The target, a DUF3862 domain-containing protein from Fictibacillus: MNKKIIFTFGILFLTACGKNEEGLDEKKTHDAVAKRALEQKVIKDGGYKANDIQLVKACEAIENGETEFKGNYIVSWKTKDDKYDRTFLLKDYKATNGDTNFKETKDKCLDF

The starting binder, a nanobody: EVQLVESGGGLVQAGGSLRLSCVASGITLEGSWLAWYRQPPGNERDWVATIFLDVTVYADSVKGRFTVSRDNAKNTLYLQMNSLEPEDTATYYCWDGTRDIWGQGTLVTVSS

Predicted structure:
């Protein structure tokens, strides 16, 4: 119903490349990415703040040997100053480092 | 009005302990990107510790000696400082990095 929330970065209006807001919550994704970046000391300088961590895109991820999407994403993010640029695996809004057991579905991505 | 107010600073002998508090009013600290900074006399402001959600990170110079925590019910950020050294002498500031709001600081002096 809310235009921004329902289709914040969904590509549903544009193509088959995106999902509506119900597929991935931007705030929860951002918080998960930020938390993981701190835990792993990817961004260890205390000079960053919350909105310096910018999501770039999230692509559906499928575990090797599987064919069905099960709610996992590979999320690309960066810092505002471009000093850090990484991907994390996102499962149930919990981010982990990149995982070679998952393959990105490159035509099923949300842009941020 | 939005304020962060630090307290608990004072004079303490080397090897001692001190607990700083930062009480917030007008905002809720839960979910915020929060940090402690310190400014030694005549020097630049240095990052000390960050807490975001359930994650804490520390500058190498204080790791193992300082602990940052948050009491959501009291809307208060804490810094427990143990095994204090003269080099810890500084004005300590709390910072809400989500809103970019600073406290006024509390002076900690560690005598040898």
């Amino acid at each position: 119903m809310n235009k921004k929330i329902i289709f914040t970065f969904g590509i549903l209006f544009l193509t088959a490349c995106g999902k509506n807001e119900e597929g991935l919550d931007e705030k929860k994704t951002h918080d998960a990415v930020a938390k993981r970046a701190l835990e792993q000391k990817v961004i260890k300088d205390g000079g960053y703040k919350a909105n310096d961590i910018q999501l770039v895109k999230a692509c559906e991820a499928i575990e090797n040997g599987e064919t069905e999407f099960k709610g996992n994403y590979i999320v690309s993010w960066k810092t505002k100053d471009d000093k850090y640029d990484r991907t994390f695996l996102l499962k149930d809004y919990k981010a982990t480092n990149g995982d070679t057991n998952f393959k990105e579905t490159k035509d099923k991505c949300l842009d941020f | 009005e939005v304020q962060l107010v630090e307290s608990g600073g004072g004079l303490v002998q080397a090897g001692g302990s001190l607990r700083l508090s930062c009480v917030a009013s007008g905002i809720t600290l839960e979910g915020s990107w929060l940090a402690w900074y310190r400014q030694p006399p005549g020097n630049e402001r240095d990052w000390v510790a960050t807490i975001f959600l359930d994650v804490t990170v520390y500058a190498d110079s204080v790791k193992g000696r300082f602990t940052v925590s948050r009491d959501n019910a009291k809307n208060t950020l804490y810094l427990q400082m143990n095994s204090l050294e003269p080099e810890d002498t500084a004005t300590y500031y709390c910072w809400d990095g989500t809103r970019d709001i600073w406290g006024q600081g509390t002076l900690v002096t560690v005598s040898s």

The site ran along a target helix bearing Asp31, Ala34, Lys35, Leu38 and Glu39, then through a loop to Lys49 and Ala50. The nanobody's CDR2 lay against the helix, its framework and CDR3 met the loop, and Trp33 of its CDR1 spanned the two. Residues are numbered sequentially along each chain, not by an antibody scheme. All structures and binding outcomes here are a model's predictions, not measurements.

Trial 1 made F52Q/L53W in CDR2. The binder's Phe52 had rested on target Asp31, Ala34 and Lys35, and its Leu53 on Lys35. The variant scored far below the starting design, and the model could not place it reliably. Trading an aromatic ring for a polar amide may have weakened packing on the helix, although the bulky tryptophan could also have been responsible.

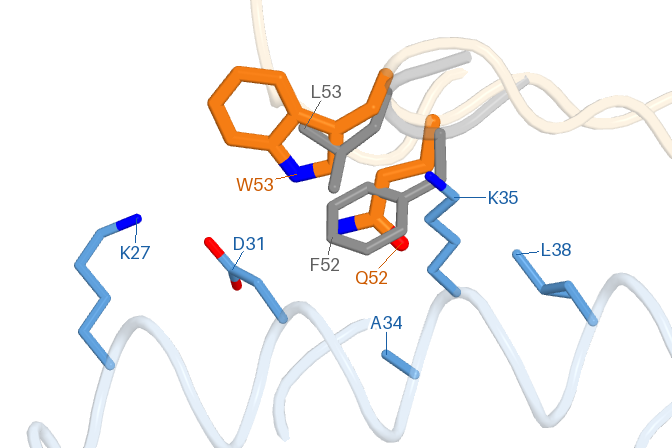
F52Q/L53W overlaid on the earlier pose near target Lys27, Asp31, Ala34, Lys35 and Leu38, with old side chains gray, new ones orange and target residues blue. Throughout, dashed lines are the polar contacts of just the one model drawn; the text follows the consensus of the predictions, so the two can differ.

In trial 2, D54E/V57E changed an aspartate that formed a salt bridge with target Lys35, close to Glu39, and a valine that touched target Leu38. Predicted binding was much weaker, with no dependable pose. A new charge against hydrophobic Leu38, in a region already holding acidic Glu39, is a plausible cause, but neither mutation was tested alone.

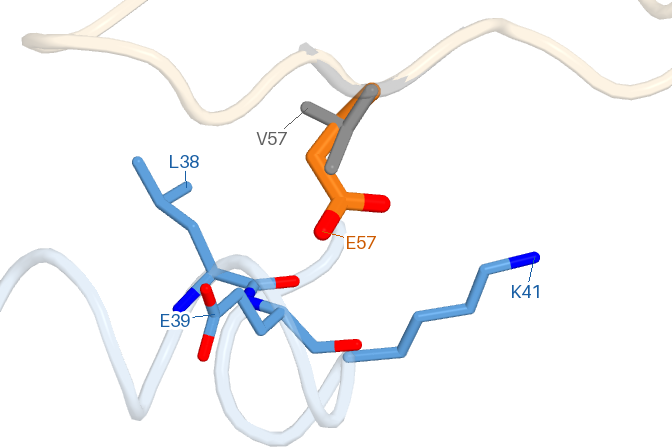
V57E overlaid on the earlier pose, beside target Leu38, Glu39 and Lys41.

Trial 3 tried L53F/V57I, where the binder's Leu53 had contacted target Lys35 and its Valine at 57 had contacted target Leu38. It scored above the start and became the best design so far. The new Phe53 lay against target Asp31, and Ile57 reached target Lys44 as well as Leu38, while the binder's Trp33 lost touch with target Ile43. Larger nonpolar side chains probably covered the surface more fully, though the credit cannot be divided.

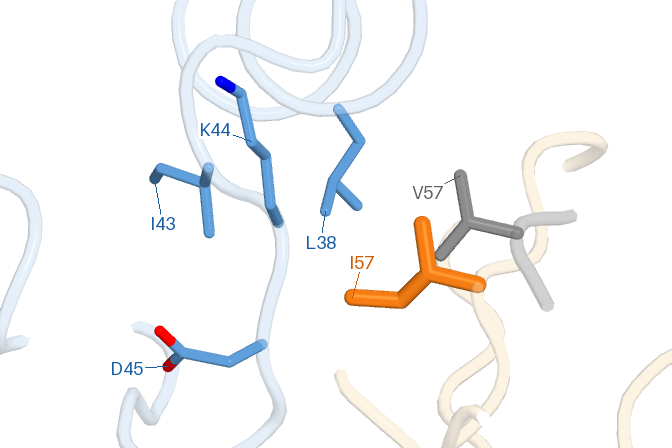
V57I among target Leu38, Ile43, Lys44 and Asp45.

With both mutations carried forward, trial 4 added V55Y at a valine nestled against target Lys35, Leu38 and Glu39. The result fell far below the best design so far. No convincing complex emerged, which suggests that a tyrosine ring needed more room than this spot on the helix offered.

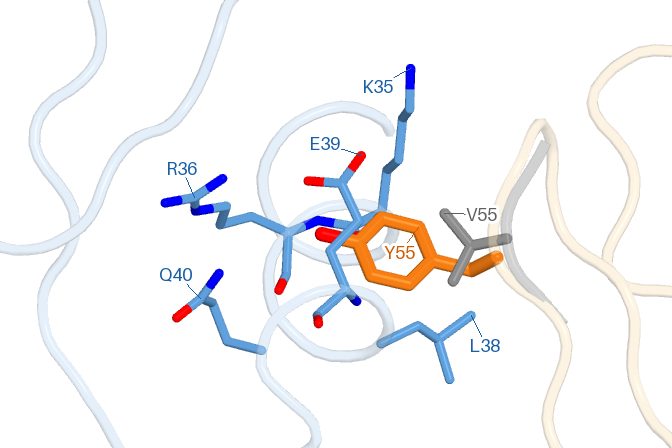
V55Y superimposed on the earlier pose, with target Lys35, Arg36, Leu38, Glu39 and Gln40.

Trial 5 was W33S/I57R. The binder's Trp33 touched target Leu38, Tyr48, Lys49, Ala50 and Ile53 and hydrogen-bonded to the Tyr48 backbone, while its Ile57 met target Leu38 and Lys44. This variant was predicted to bind far more weakly, and its placement was uncertain. Serine cannot fill the space of an indole ring, and arginine would bring positive charge toward a lysine, so either could explain the loss.

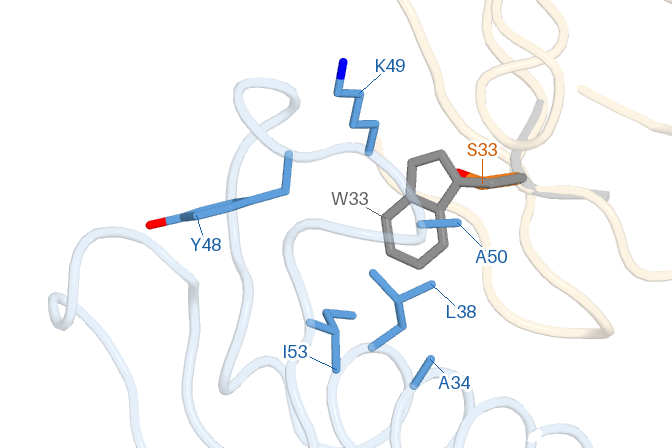
W33S on the earlier pose, surrounded by target Ala34, Leu38, Tyr48, Lys49, Ala50 and Ile53.

Trial 6 made the single mutation F53V, replacing the ring that lay on target Asp31. It scored far below the best design so far. Valine kept no consistent contact with the target, so this position seems to need a side chain long enough to reach the helix.

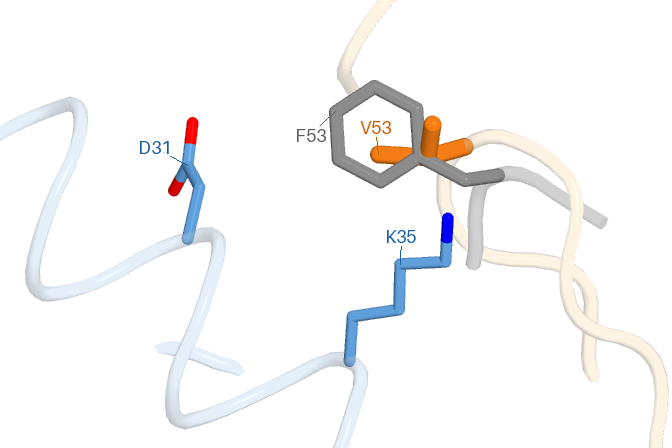
F53V shown with target Asp31 and Lys35.

In trial 7, F52T/F53Y altered both CDR2 phenylalanines. The binder's Phe52 at this point covered target Asp31, Ala34, Lys35 and Leu38, and its Phe53 touched Asp31. Predicted binding dropped sharply, and the model settled on no clear arrangement. Small, polar threonine was probably a poor substitute for a ring, though tyrosine's added hydroxyl may have contributed.

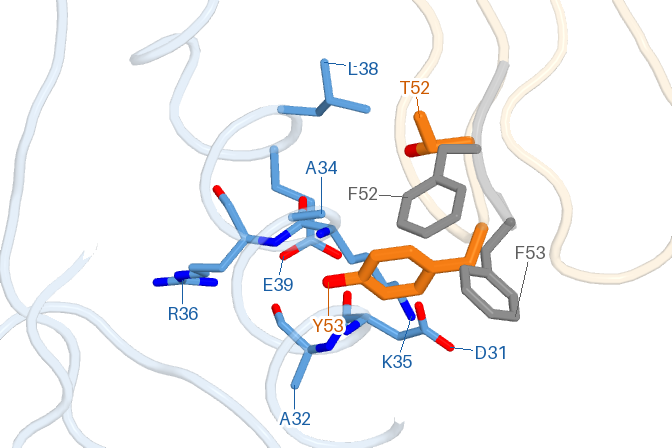
F52T/F53Y overlaid on the earlier pose, near target Asp31, Ala34, Lys35, Leu38 and Glu39.

Trial 8, F52D/D54E, replaced the same Phe52 together with the aspartate paired with target Lys35. The variant ranked far below the best design so far and lacked a trustworthy pose. Aspartate at 52 would remove nonpolar surface and put negative charge near target Asp31, while the longer glutamate at 54 might have disturbed the salt bridge.

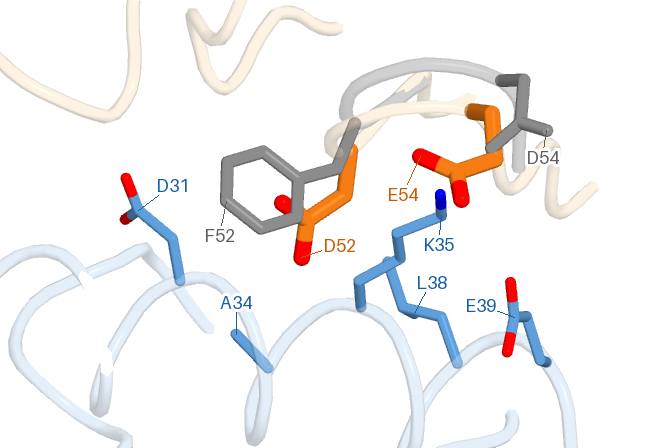
F52D/D54E on the earlier pose, alongside target Asp31, Ala34, Lys35, Leu38 and Glu39.

Trial 9 combined T56V/W95F. The binder's Thr56 in CDR2 had no lasting contact with the target, and its Trp95 in CDR3 leaned on target Lys49. The pair was predicted to bind more tightly and was carried forward. Val56 still made no regular contact, and Phe95 stayed on Lys49. Nearby, the binder's Tyr37 moved its hydrogen bond from the backbone of target Gly46 to that of Gly47, and its Gly97 gained a backbone-to-backbone hydrogen bond with target Ala50. The smaller ring may have let the target loop settle closer, but an indirect effect of Val56 is also possible.

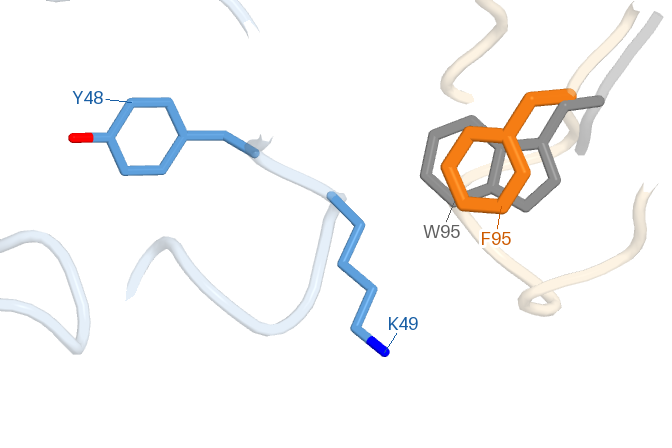
W95F next to target Tyr48 and Lys49.

Trial 10 introduced T98M at a CDR3 threonine that only grazed target Ala50. It scored below the best design so far. Methionine did pack against Ala50, so the contacts do not explain the decline. Perhaps holding a long, flexible side chain in place cost more than the contact returned.

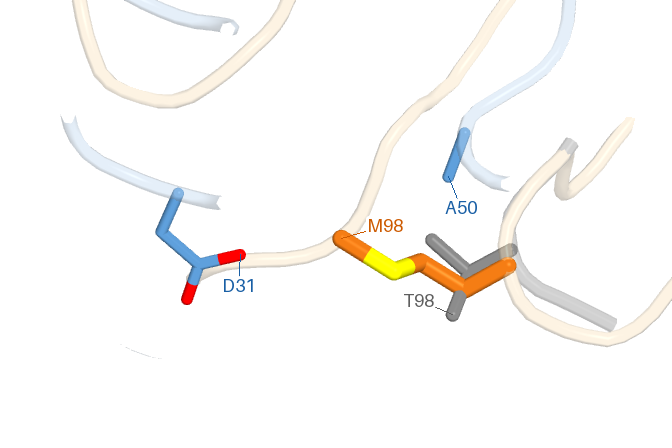
T98M with target Asp31 and Ala50.

In trial 11, D100Q replaced the CDR3 aspartate that both touched target Lys49 and formed a salt bridge with it. Modelled binding was far weaker, and the nanobody had no well-defined position. Glutamine can form hydrogen bonds but carries no charge, which points to the pairing with Lys49 as an important anchor, although its extra length may also have mattered.

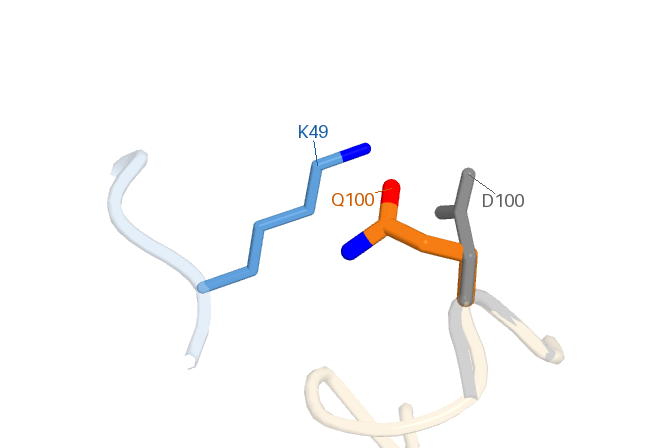
D100Q superimposed on the earlier pose, beside target Lys49.

Trial 12, F52G, removed the side chain that lay across target Asp31, Ala34, Lys35 and Leu38. The design scored far below the best so far and could not be placed with confidence. Here a change at position 52 was sufficient alone, probably because glycine gave up the packing and made CDR2 more flexible.

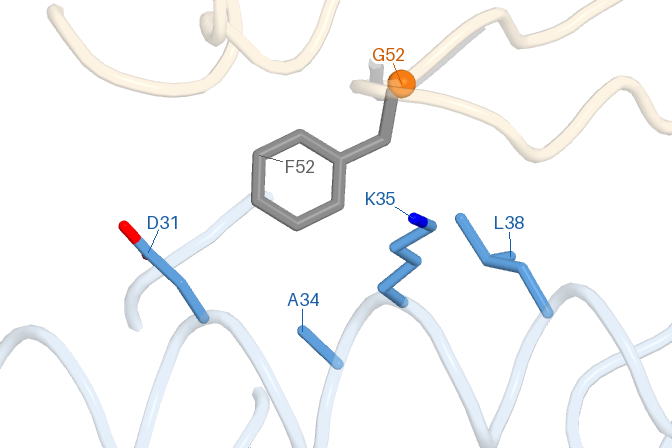
F52G on the earlier pose, facing target Asp31, Ala34, Lys35 and Leu38.

Trial 13 tried F52L/I57P, changing that same ring and an isoleucine then resting on target Leu38. Binding was predicted to be weaker. Leu52 held on to target Ala34, Lys35 and Leu38 but not Asp31, and Pro57 still met Leu38. Elsewhere in the binder, Trp33 gained target Ala34, Trp47 lost target Asp45, and Lys63 came near the like-charged target Lys41. Leucine seemed to preserve part of the ring's nonpolar role, which would fit a milder loss than in the other trials at 52, but proline's share is unknown.

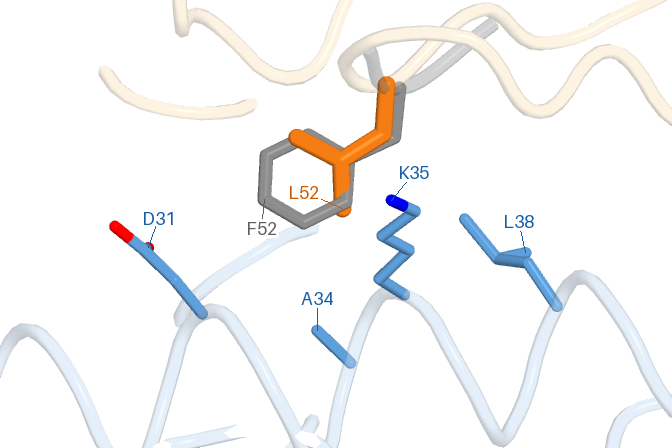
F52L against target Asp31, Ala34, Lys35 and Leu38.

Trial 14 made F53E/I57V. The binder's Phe53 now touched target Asp31 and Lys35, and its Ile57 touched target Leu38. This variant landed far below the best design so far. Glu53 formed a salt bridge with target Lys35 but also sat near the negative Asp31. Val57 kept its Leu38 contact, and the binder's Trp33 regained target Ile43. Repulsion and lost ring packing may have outweighed the new salt bridge, with the shorter valine possibly adding to the cost.

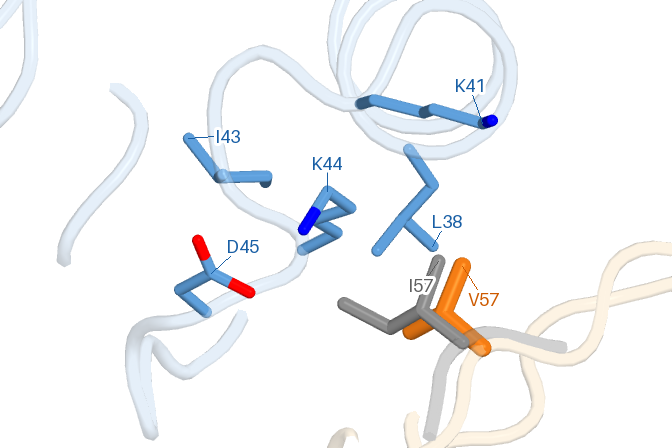
I57V near target Leu38, Lys41, Ile43, Lys44 and Asp45.

In trial 15, V55A shortened the valine lying against target Lys35, Leu38 and Glu39. It scored above the best design so far and took its place. Ala55 retained Leu38 and Glu39 but no longer touched Lys35. The binder's Ile57 picked up target Lys41, and its Phe52 lost target Leu38. Taken with the tyrosine result, this suggests a tight spot where a small side chain lets CDR2 sit more comfortably.

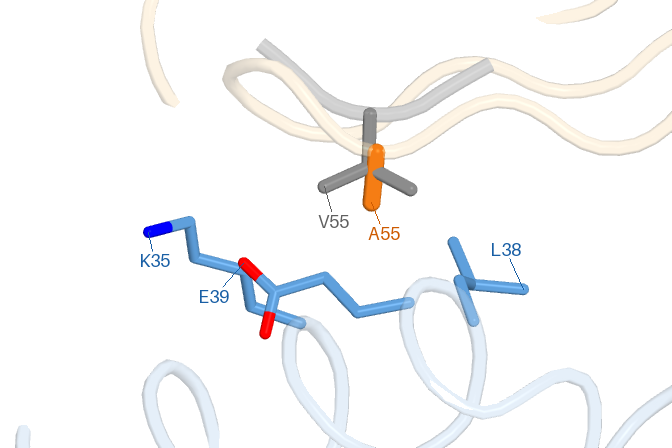
V55A beside target Lys35, Leu38 and Glu39.

Trial 16 applied F95I/G97R to that design. The binder's Phe95 lay on target Lys49, and its Gly97 shared a backbone hydrogen bond with target Ala50. The model predicted much weaker binding and gave no reliable complex. Branched isoleucine lacks a flat face to lay along a lysine, and arginine may not fit where glycine brought the backbones together. The two effects could not be separated.

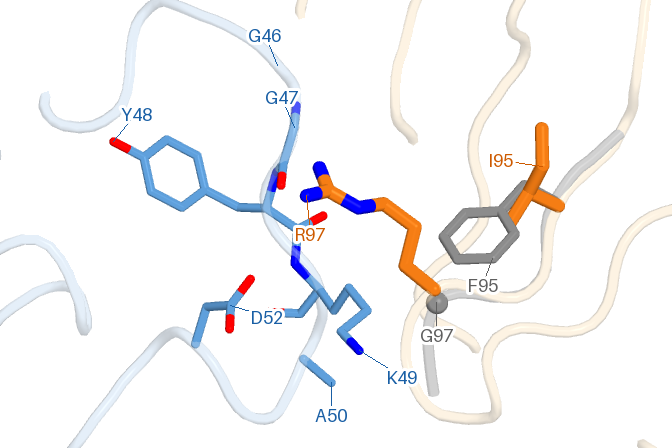
F95I/G97R overlaid on the earlier pose, with target Gly46, Gly47, Tyr48, Lys49, Ala50 and Asp52.

Trial 17, T98I/D100E, changed the threonine that brushed target Ala50 and the aspartate paired with target Lys49. It scored below the best design so far. Ile98 packed against Ala50, while Glu100 still touched Lys49 but lost the salt bridge. Keeping the charge apparently did not preserve the geometry, although isoleucine could share the blame, since methionine at 98 had lowered the score by itself.

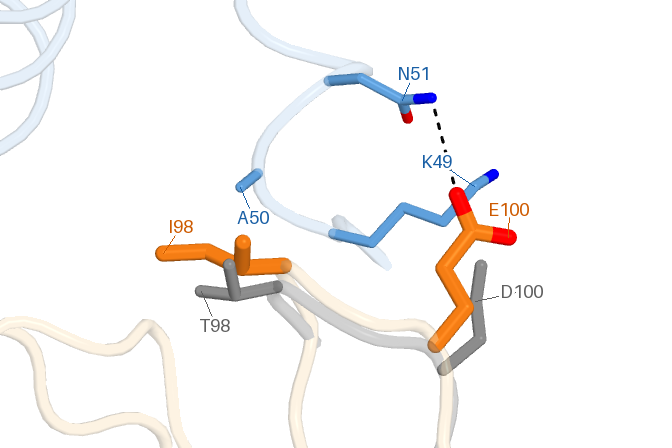
T98I/D100E with target Lys49, Ala50 and Asn51.

The best design overall came from trial 15. It carried L53F/V55A/T56V/V57I/W95F and scored far above the start, with a confidently predicted interface.

Its sequence: EVQLVESGGGLVQAGGSLRLSCVASGITLEGSWLAWYRQPPGNERDWVATIFFDAVIYADSVKGRFTVSRDNAKNTLYLQMNSLEPEDTATYYCFDGTRDIWGQGTLVTVSS

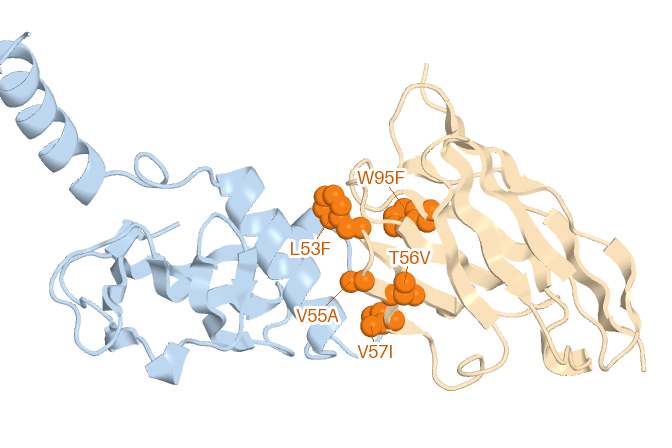
The whole final complex, with the target pale blue, the binder pale orange and side chains that differ from the start as orange spheres.

Against this target's helix, the predictions favor nonpolar side chains of well-matched size. That means phenylalanine at binder positions 52 and 53 over target Asp31 and Lys35, a small alanine at 55 against target Leu38 and Glu39, and isoleucine at 57 reaching from target Leu38 to Lys41 and Ile43. The binder's Asp54 supplies a salt bridge to Lys35, and its Trp33 links helix and loop, though neither these two nor Ile57 was tested alone.

Along the target's loop, the predictions favor Phe95 and a short, charged Asp100 on the binder, both meeting target Lys49, with Gly97 bonding to the backbone of target Ala50. Phe95 shares its credit with Val56, which sat outside the interface. The framework's Tyr37 and Trp47, never mutated, hold the target stretch from Asp45 to Gly47.

The predictions argue against small or polar replacements at binder positions 52 and 53, a bulky ring at 55, larger nonpolar residues at 98 and loss of the salt bridge at 100. Variants that added charge to CDR2 also fared poorly, always alongside another mutation. An extra contact did not guarantee tighter predicted binding, and at position 55 the better side chain was the smaller one.